The target was the bacterial chaperone NapD, or possibly one domain of it, and the binder was an antibody Fv. The site spanned helical surfaces, the adjoining loops and a little strand, mixing hydrophobic patches with acidic side chains.

Target sequence: MTIAGILIHAYPGHAETVRAMLVETQGVELHHETGDGRFIITVEDAGDTRCDDTVLALQRIPGVASASLAYHNFEPEDINTPAGPSALPAHLTGGA

Starting antibody: VH: QVQLKESGPGLVAPSQSLSITCTVSGFSLTYHGVNWVRQPPGKGLEWLGMIQPGGLKSYNSALKSRLSISKDNSKSQVFLKMNSLHTDDTARYYCARSRHRALDYWGQGTTLTVSS VL: DIQMTQSPASLSASVGETVTITCRASGNIDNYLAWYQQKQGKSPQLLVYYASNLADGVPSRFSGSGSGTQYSLKINSLQPEDFGSYYCQHSHNNPYTFGGGTKLEIK

Every structure, and every verdict on whether a mutation helped or hurt binding, was computed rather than measured. Residues were numbered sequentially along each chain, not by an antibody scheme.

The first mutant had aspartate in place of heavy-chain Gly54, and its modelled interface was plausibly far less stable than the starting one. This CDR-H2 glycine had only grazed the target's Ala57 and Arg60. The mutant gave no reliable pose despite the nearby positive charge, perhaps because the loop needed glycine's small size or flexibility.

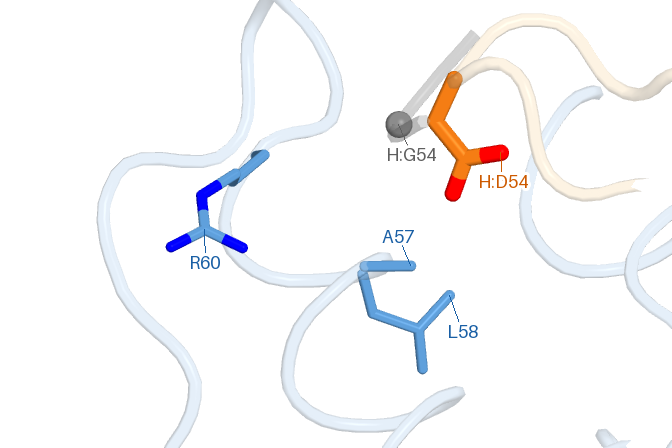
Aspartate (orange, the new side chain) in place of heavy-chain Gly54 (gray, the old), near target Ala57, Leu58 and Arg60 (blue). These views use one predicted model apiece and draw its polar contacts as dashes; only those that persist from model to model count as bonds in the text.

Carrying phenylalanine in place of heavy-chain His100, the predicted complex appeared much less stable than the incumbent. The histidine, in CDR-H3, had hydrogen-bonded to target Glu24 through its backbone. Phenylalanine could in principle do the same, so that contact did not explain why the mutant could not be placed confidently.

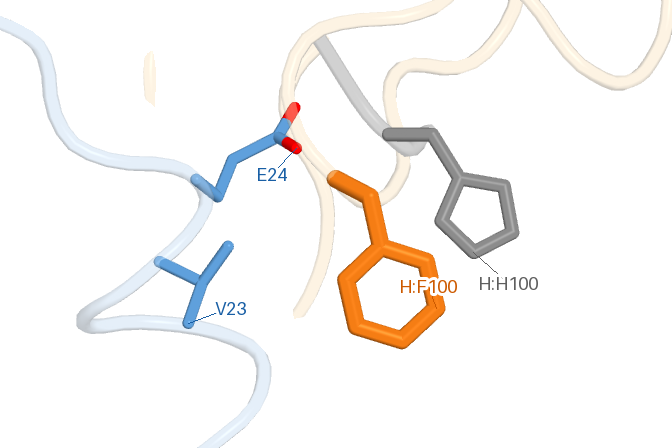
Phenylalanine in place of heavy-chain His100, with target Val23 and Glu24.

For isoleucine in place of heavy-chain Tyr31, glutamine in place of heavy-chain Arg101 and histidine in place of light-chain Asn93, the model predicted severely impaired binding. The tyrosine had rested on target Thr17, Met21 and Pro62, and the asparagine on Ala46 and Gly47. The arginine had lain against Glu24 and Gln26, its backbone bonded to Glu24. No trustworthy pose emerged, and no single mutation could be blamed.

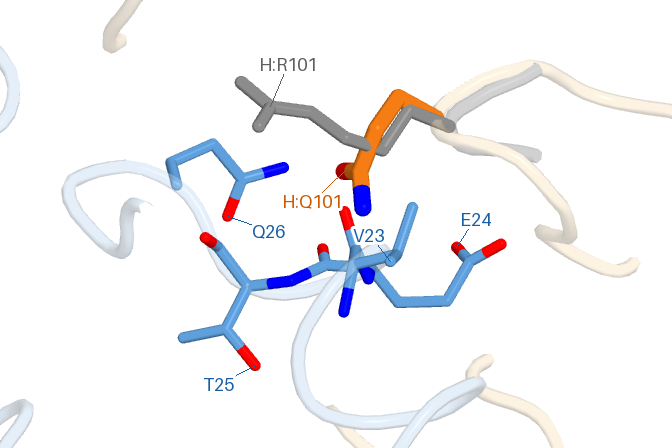
Glutamine in place of heavy-chain Arg101, overlaid on the earlier pose, with target Val23 through Gln26.

With serine in place of light-chain Tyr96, the computed interface was plausibly more stable, and this mutant became the incumbent. The CDR-L3 tyrosine had pressed against target Gln26 and hydrogen-bonded to it, whereas serine made no lasting contact. The contacts did not explain the gain, though removing a bulky ring may have let neighbouring loops settle.

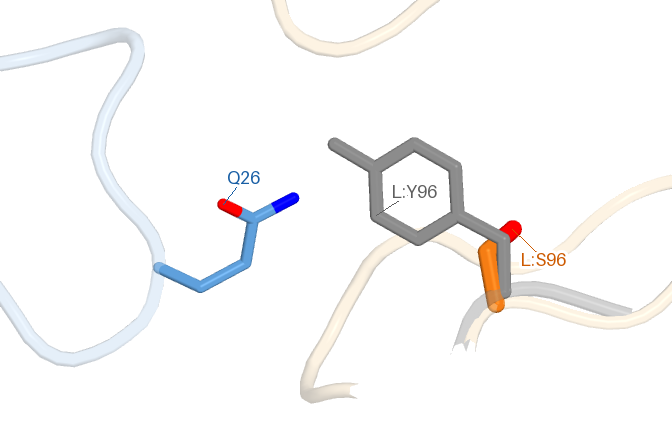
Serine in place of light-chain Tyr96, with target Gln26.

Carrying glutamate in place of light-chain Asn94, the modelled complex appeared far less stable than the incumbent. The asparagine had paired backbone to backbone with target Ala46 and Asp48 and hydrogen-bonded to Thr49. No dependable pose remained, suggesting a closely fitted position, ill suited to a longer, acidic side chain beside Asp48.

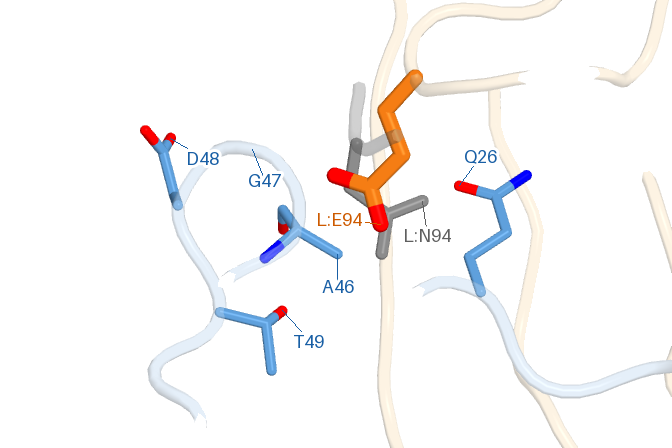
Glutamate in place of light-chain Asn94, with target Gln26 and Ala46 through Thr49.

For alanine in place of heavy-chain Thr30, leucine in place of heavy-chain Gln52 and tyrosine in place of light-chain His92, the prediction was improved binding, and all three were carried forward. Position 52 traded a hydrogen bond to target Gln26 for packing on Thr25, whose methyl group could suit leucine. Position 30 still only brushed Met21 and Pro62, and position 92 Gln26. Meanwhile, heavy-chain Arg101 gained hydrogen bonds to the target backbone at Val23 and Thr25. The credit belonged to the set as a whole.

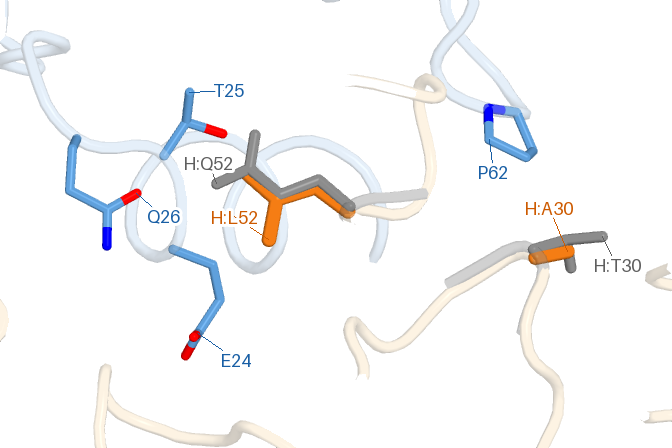
Leucine in place of heavy-chain Gln52 and alanine in place of heavy-chain Thr30, with target Glu24, Thr25, Gln26 and Pro62.

The predicted interface with serine in place of light-chain Asn94 was plausibly much less stable. Serine kept the bonds to target Ala46, Asp48 and Thr49, and hydrogen-bonded to Gln26, where asparagine had by now been packing. However, heavy-chain Leu52 lost target Thr25, Ser98 lost its bond to Glu24, and Arg101 its bond to Val23. Asparagine's fit may have held both chains in register.

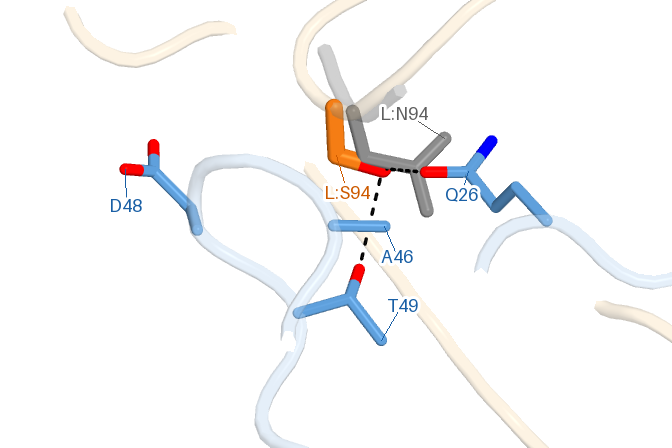
Serine in place of light-chain Asn94, with target Gln26, Ala46, Asp48 and Thr49.

Carrying valine in place of heavy-chain Leu56, the computed complex appeared less stable than the incumbent. Leucine had nestled against target Thr49, Asp53, Thr54 and Ala57, while valine scarcely reached them. This patch seemed to need length as well as hydrophobicity.

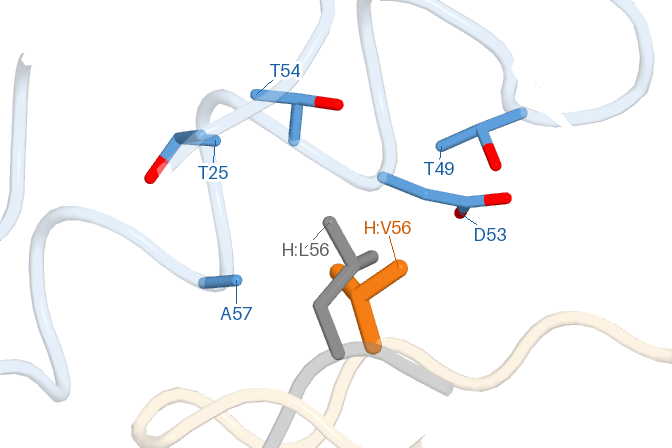
Valine in place of heavy-chain Leu56, with target Thr49, Asp53, Thr54 and Ala57.

For serine in place of heavy-chain Ala30, lysine in place of heavy-chain Arg101 and serine in place of light-chain Asn93, the model indicated impaired binding. Position 30 stayed marginal, and Ser93 touched target Ala46 but no longer Gly47. Lysine held on to Glu24 but lost the packing on Gln26 and the bonds to Val23 and Thr25. Light-chain Ser91 gained a backbone bond to target Gln26, while heavy-chain Ser98 lost Glu24. Positive charge may not have substituted for arginine's branched hydrogen-bond donors, though the mutations were not separated.

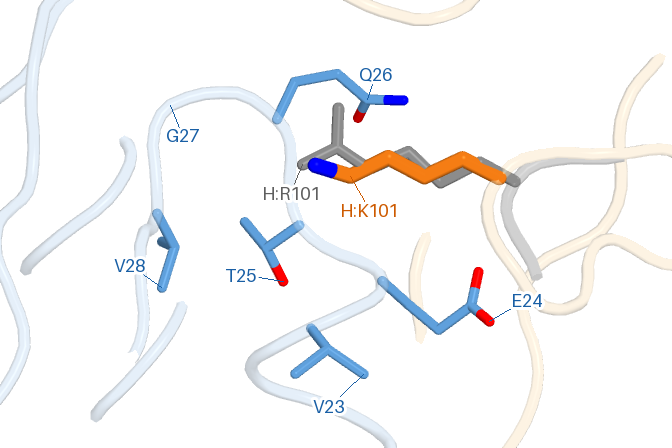
Lysine in place of heavy-chain Arg101, with target Val23 through Val28.

With glycine in place of heavy-chain Arg101, the modelled interface was plausibly far less stable, and no confident placement was found. This mutation isolated the position, removing the side chain that had bonded to target Val23 and Thr25 and lain along Glu24 and Gln26. Arginine looked like an anchor.

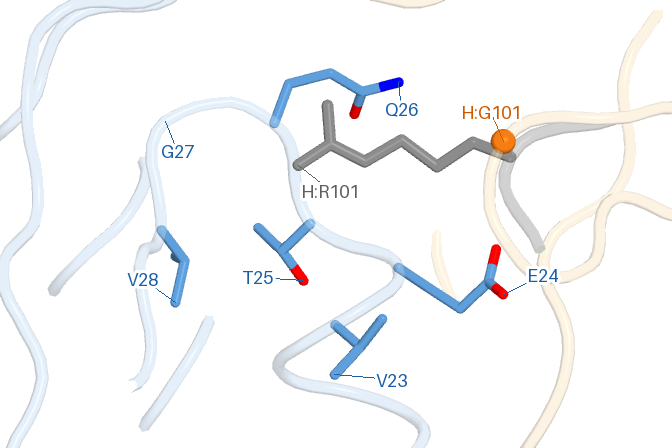
Glycine in place of heavy-chain Arg101, overlaid on the earlier pose, with target Val23 through Val28.

Carrying phenylalanine in place of light-chain Pro95, the predicted complex appeared much less stable than the incumbent. Proline had skimmed target Asp48, whereas phenylalanine packed on Gly47 and Asp48. Heavy-chain Tyr31 and Pro53 also reached target Ile61, and Tyr31 bonded to the Pro62 backbone. Yet heavy-chain Leu52, Ser61 and Ser98 lost target Thr25, Asp48 and Glu24, respectively. The ring, or the loss of proline's rigidity, probably shifted the antibody.

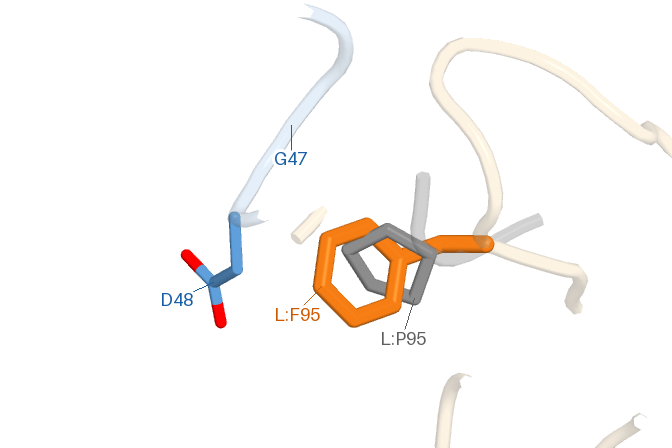
Phenylalanine in place of light-chain Pro95, with target Gly47 and Asp48.

For threonine in place of light-chain Ser91, predicted binding was essentially unaltered, and the incumbent stayed. Both residues merely grazed target Gln26, so the extra methyl group apparently had little to gain or disturb.

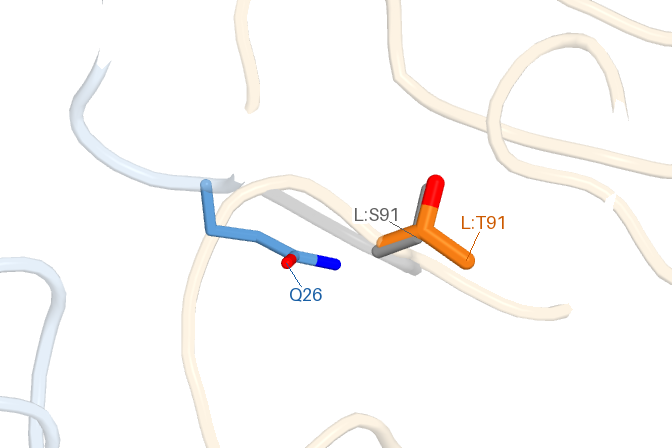
Threonine in place of light-chain Ser91, with target Gln26.

The computed interface with serine in place of heavy-chain Arg101 was plausibly far less stable, again without a reliable pose. A short hydroxyl side chain presumably could not span target Val23 to Gln26 as arginine had.

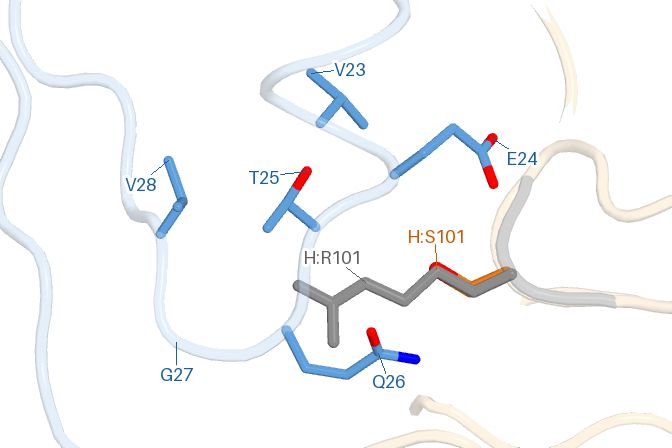
Serine in place of heavy-chain Arg101, overlaid on the earlier pose, with target Val23 through Val28.

Carrying leucine in place of heavy-chain Arg101, leucine in place of light-chain Ser91 and serine in place of light-chain Asn94, the modelled complex appeared far less stable than the incumbent. No credible pose emerged. Leucine lacked arginine's donors for the target backbone, and Ser94 had already fared badly alone, so little could be learned about position 91.

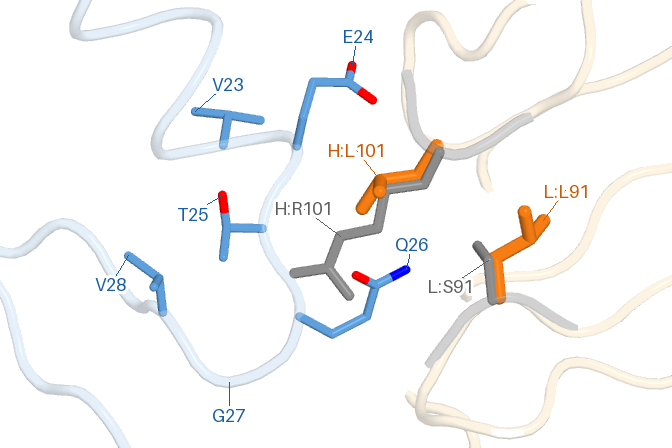
Leucines in place of heavy-chain Arg101 and light-chain Ser91, overlaid on the earlier pose, with target Val23 through Val28.

For glutamate in place of light-chain Tyr92, the model gave roughly unchanged binding, and tyrosine was retained. Each made only glancing contact with target Gln26, suggesting that the aromatic ring contributed little.

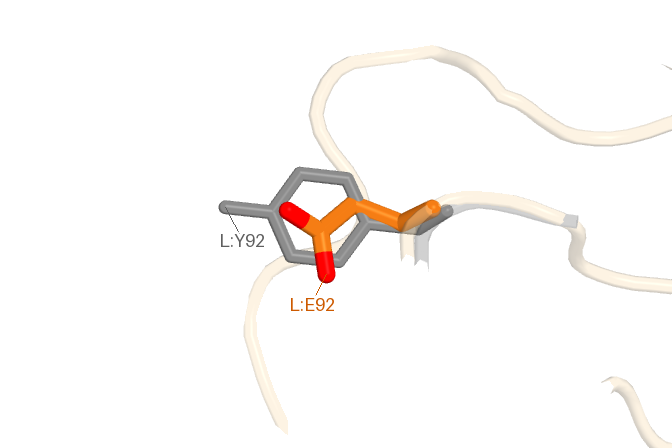
Glutamate in place of light-chain Tyr92, with no target residue near enough to be drawn.

With tryptophan in place of heavy-chain Pro53, the predicted interface was plausibly less stable. Tryptophan kept proline's contact with target Met21 and added Ile61, but heavy-chain Leu52 lost target Thr25, Leu56 lost Thr54, and Ser61 its bond to Asp48. The large ring may have pushed CDR-H2 out of position.

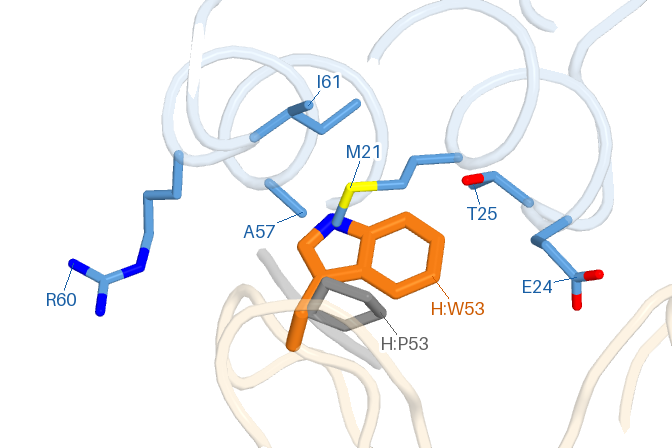
Tryptophan in place of heavy-chain Pro53, with target residues including Met21, Thr25 and Ile61.

The best design overall carried heavy-chain Ala30 and Leu52 with light-chain Tyr92 and Ser96. It was predicted to bind far better than the start, through a confidently modelled interface.

Final antibody: VH: QVQLKESGPGLVAPSQSLSITCTVSGFSLAYHGVNWVRQPPGKGLEWLGMILPGGLKSYNSALKSRLSISKDNSKSQVFLKMNSLHTDDTARYYCARSRHRALDYWGQGTTLTVSS VL: DIQMTQSPASLSASVGETVTITCRASGNIDNYLAWYQQKQGKSPQLLVYYASNLADGVPSRFSGSGSGTQYSLKINSLQPEDFGSYYCQHSYNNPSTFGGGTKLEIK

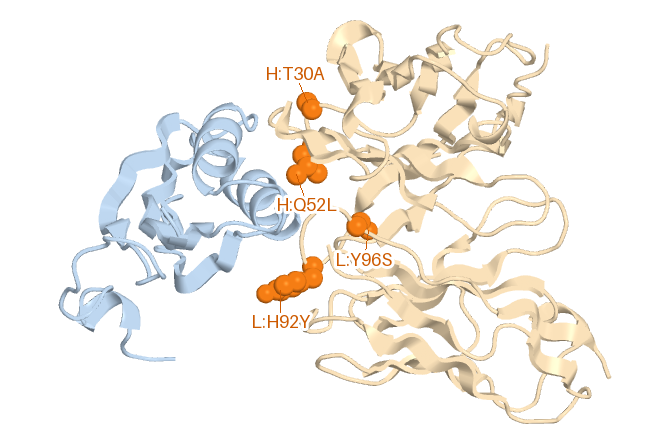
The final complex, with the target pale blue, the antibody pale orange and the side chains differing from the start as orange spheres.

The predictions favored a binder anchored on two stretches of NapD. Val23 to Gln26 called for arginine at heavy-chain 101, supported by hydrogen bonds from heavy-chain Ser98 and His100 to Glu24. Ala46 to Thr49 called for asparagine at light-chain 94, with light-chain Asn93 alongside. Target Asp48 also took a hydrogen bond from heavy-chain Ser61 and a salt bridge from heavy-chain Lys64, although the like-charged light-chain Asp1 sat close by.

Around these anchors, the favored design placed heavy-chain Tyr31 and Pro53 on target Met21, Leu52 on Thr25, and a full-length Leu56 on the patch from Thr49 to Ala57. Serine was preferred to tyrosine at light-chain 96, while light-chain 91 and 92 tolerated threonine and glutamate, respectively. The predictions argued against replacing either anchor, against aspartate at heavy-chain 54 or phenylalanine at heavy-chain 100, and against swapping either tested proline for a bulky ring, which added contacts at the cost of established ones.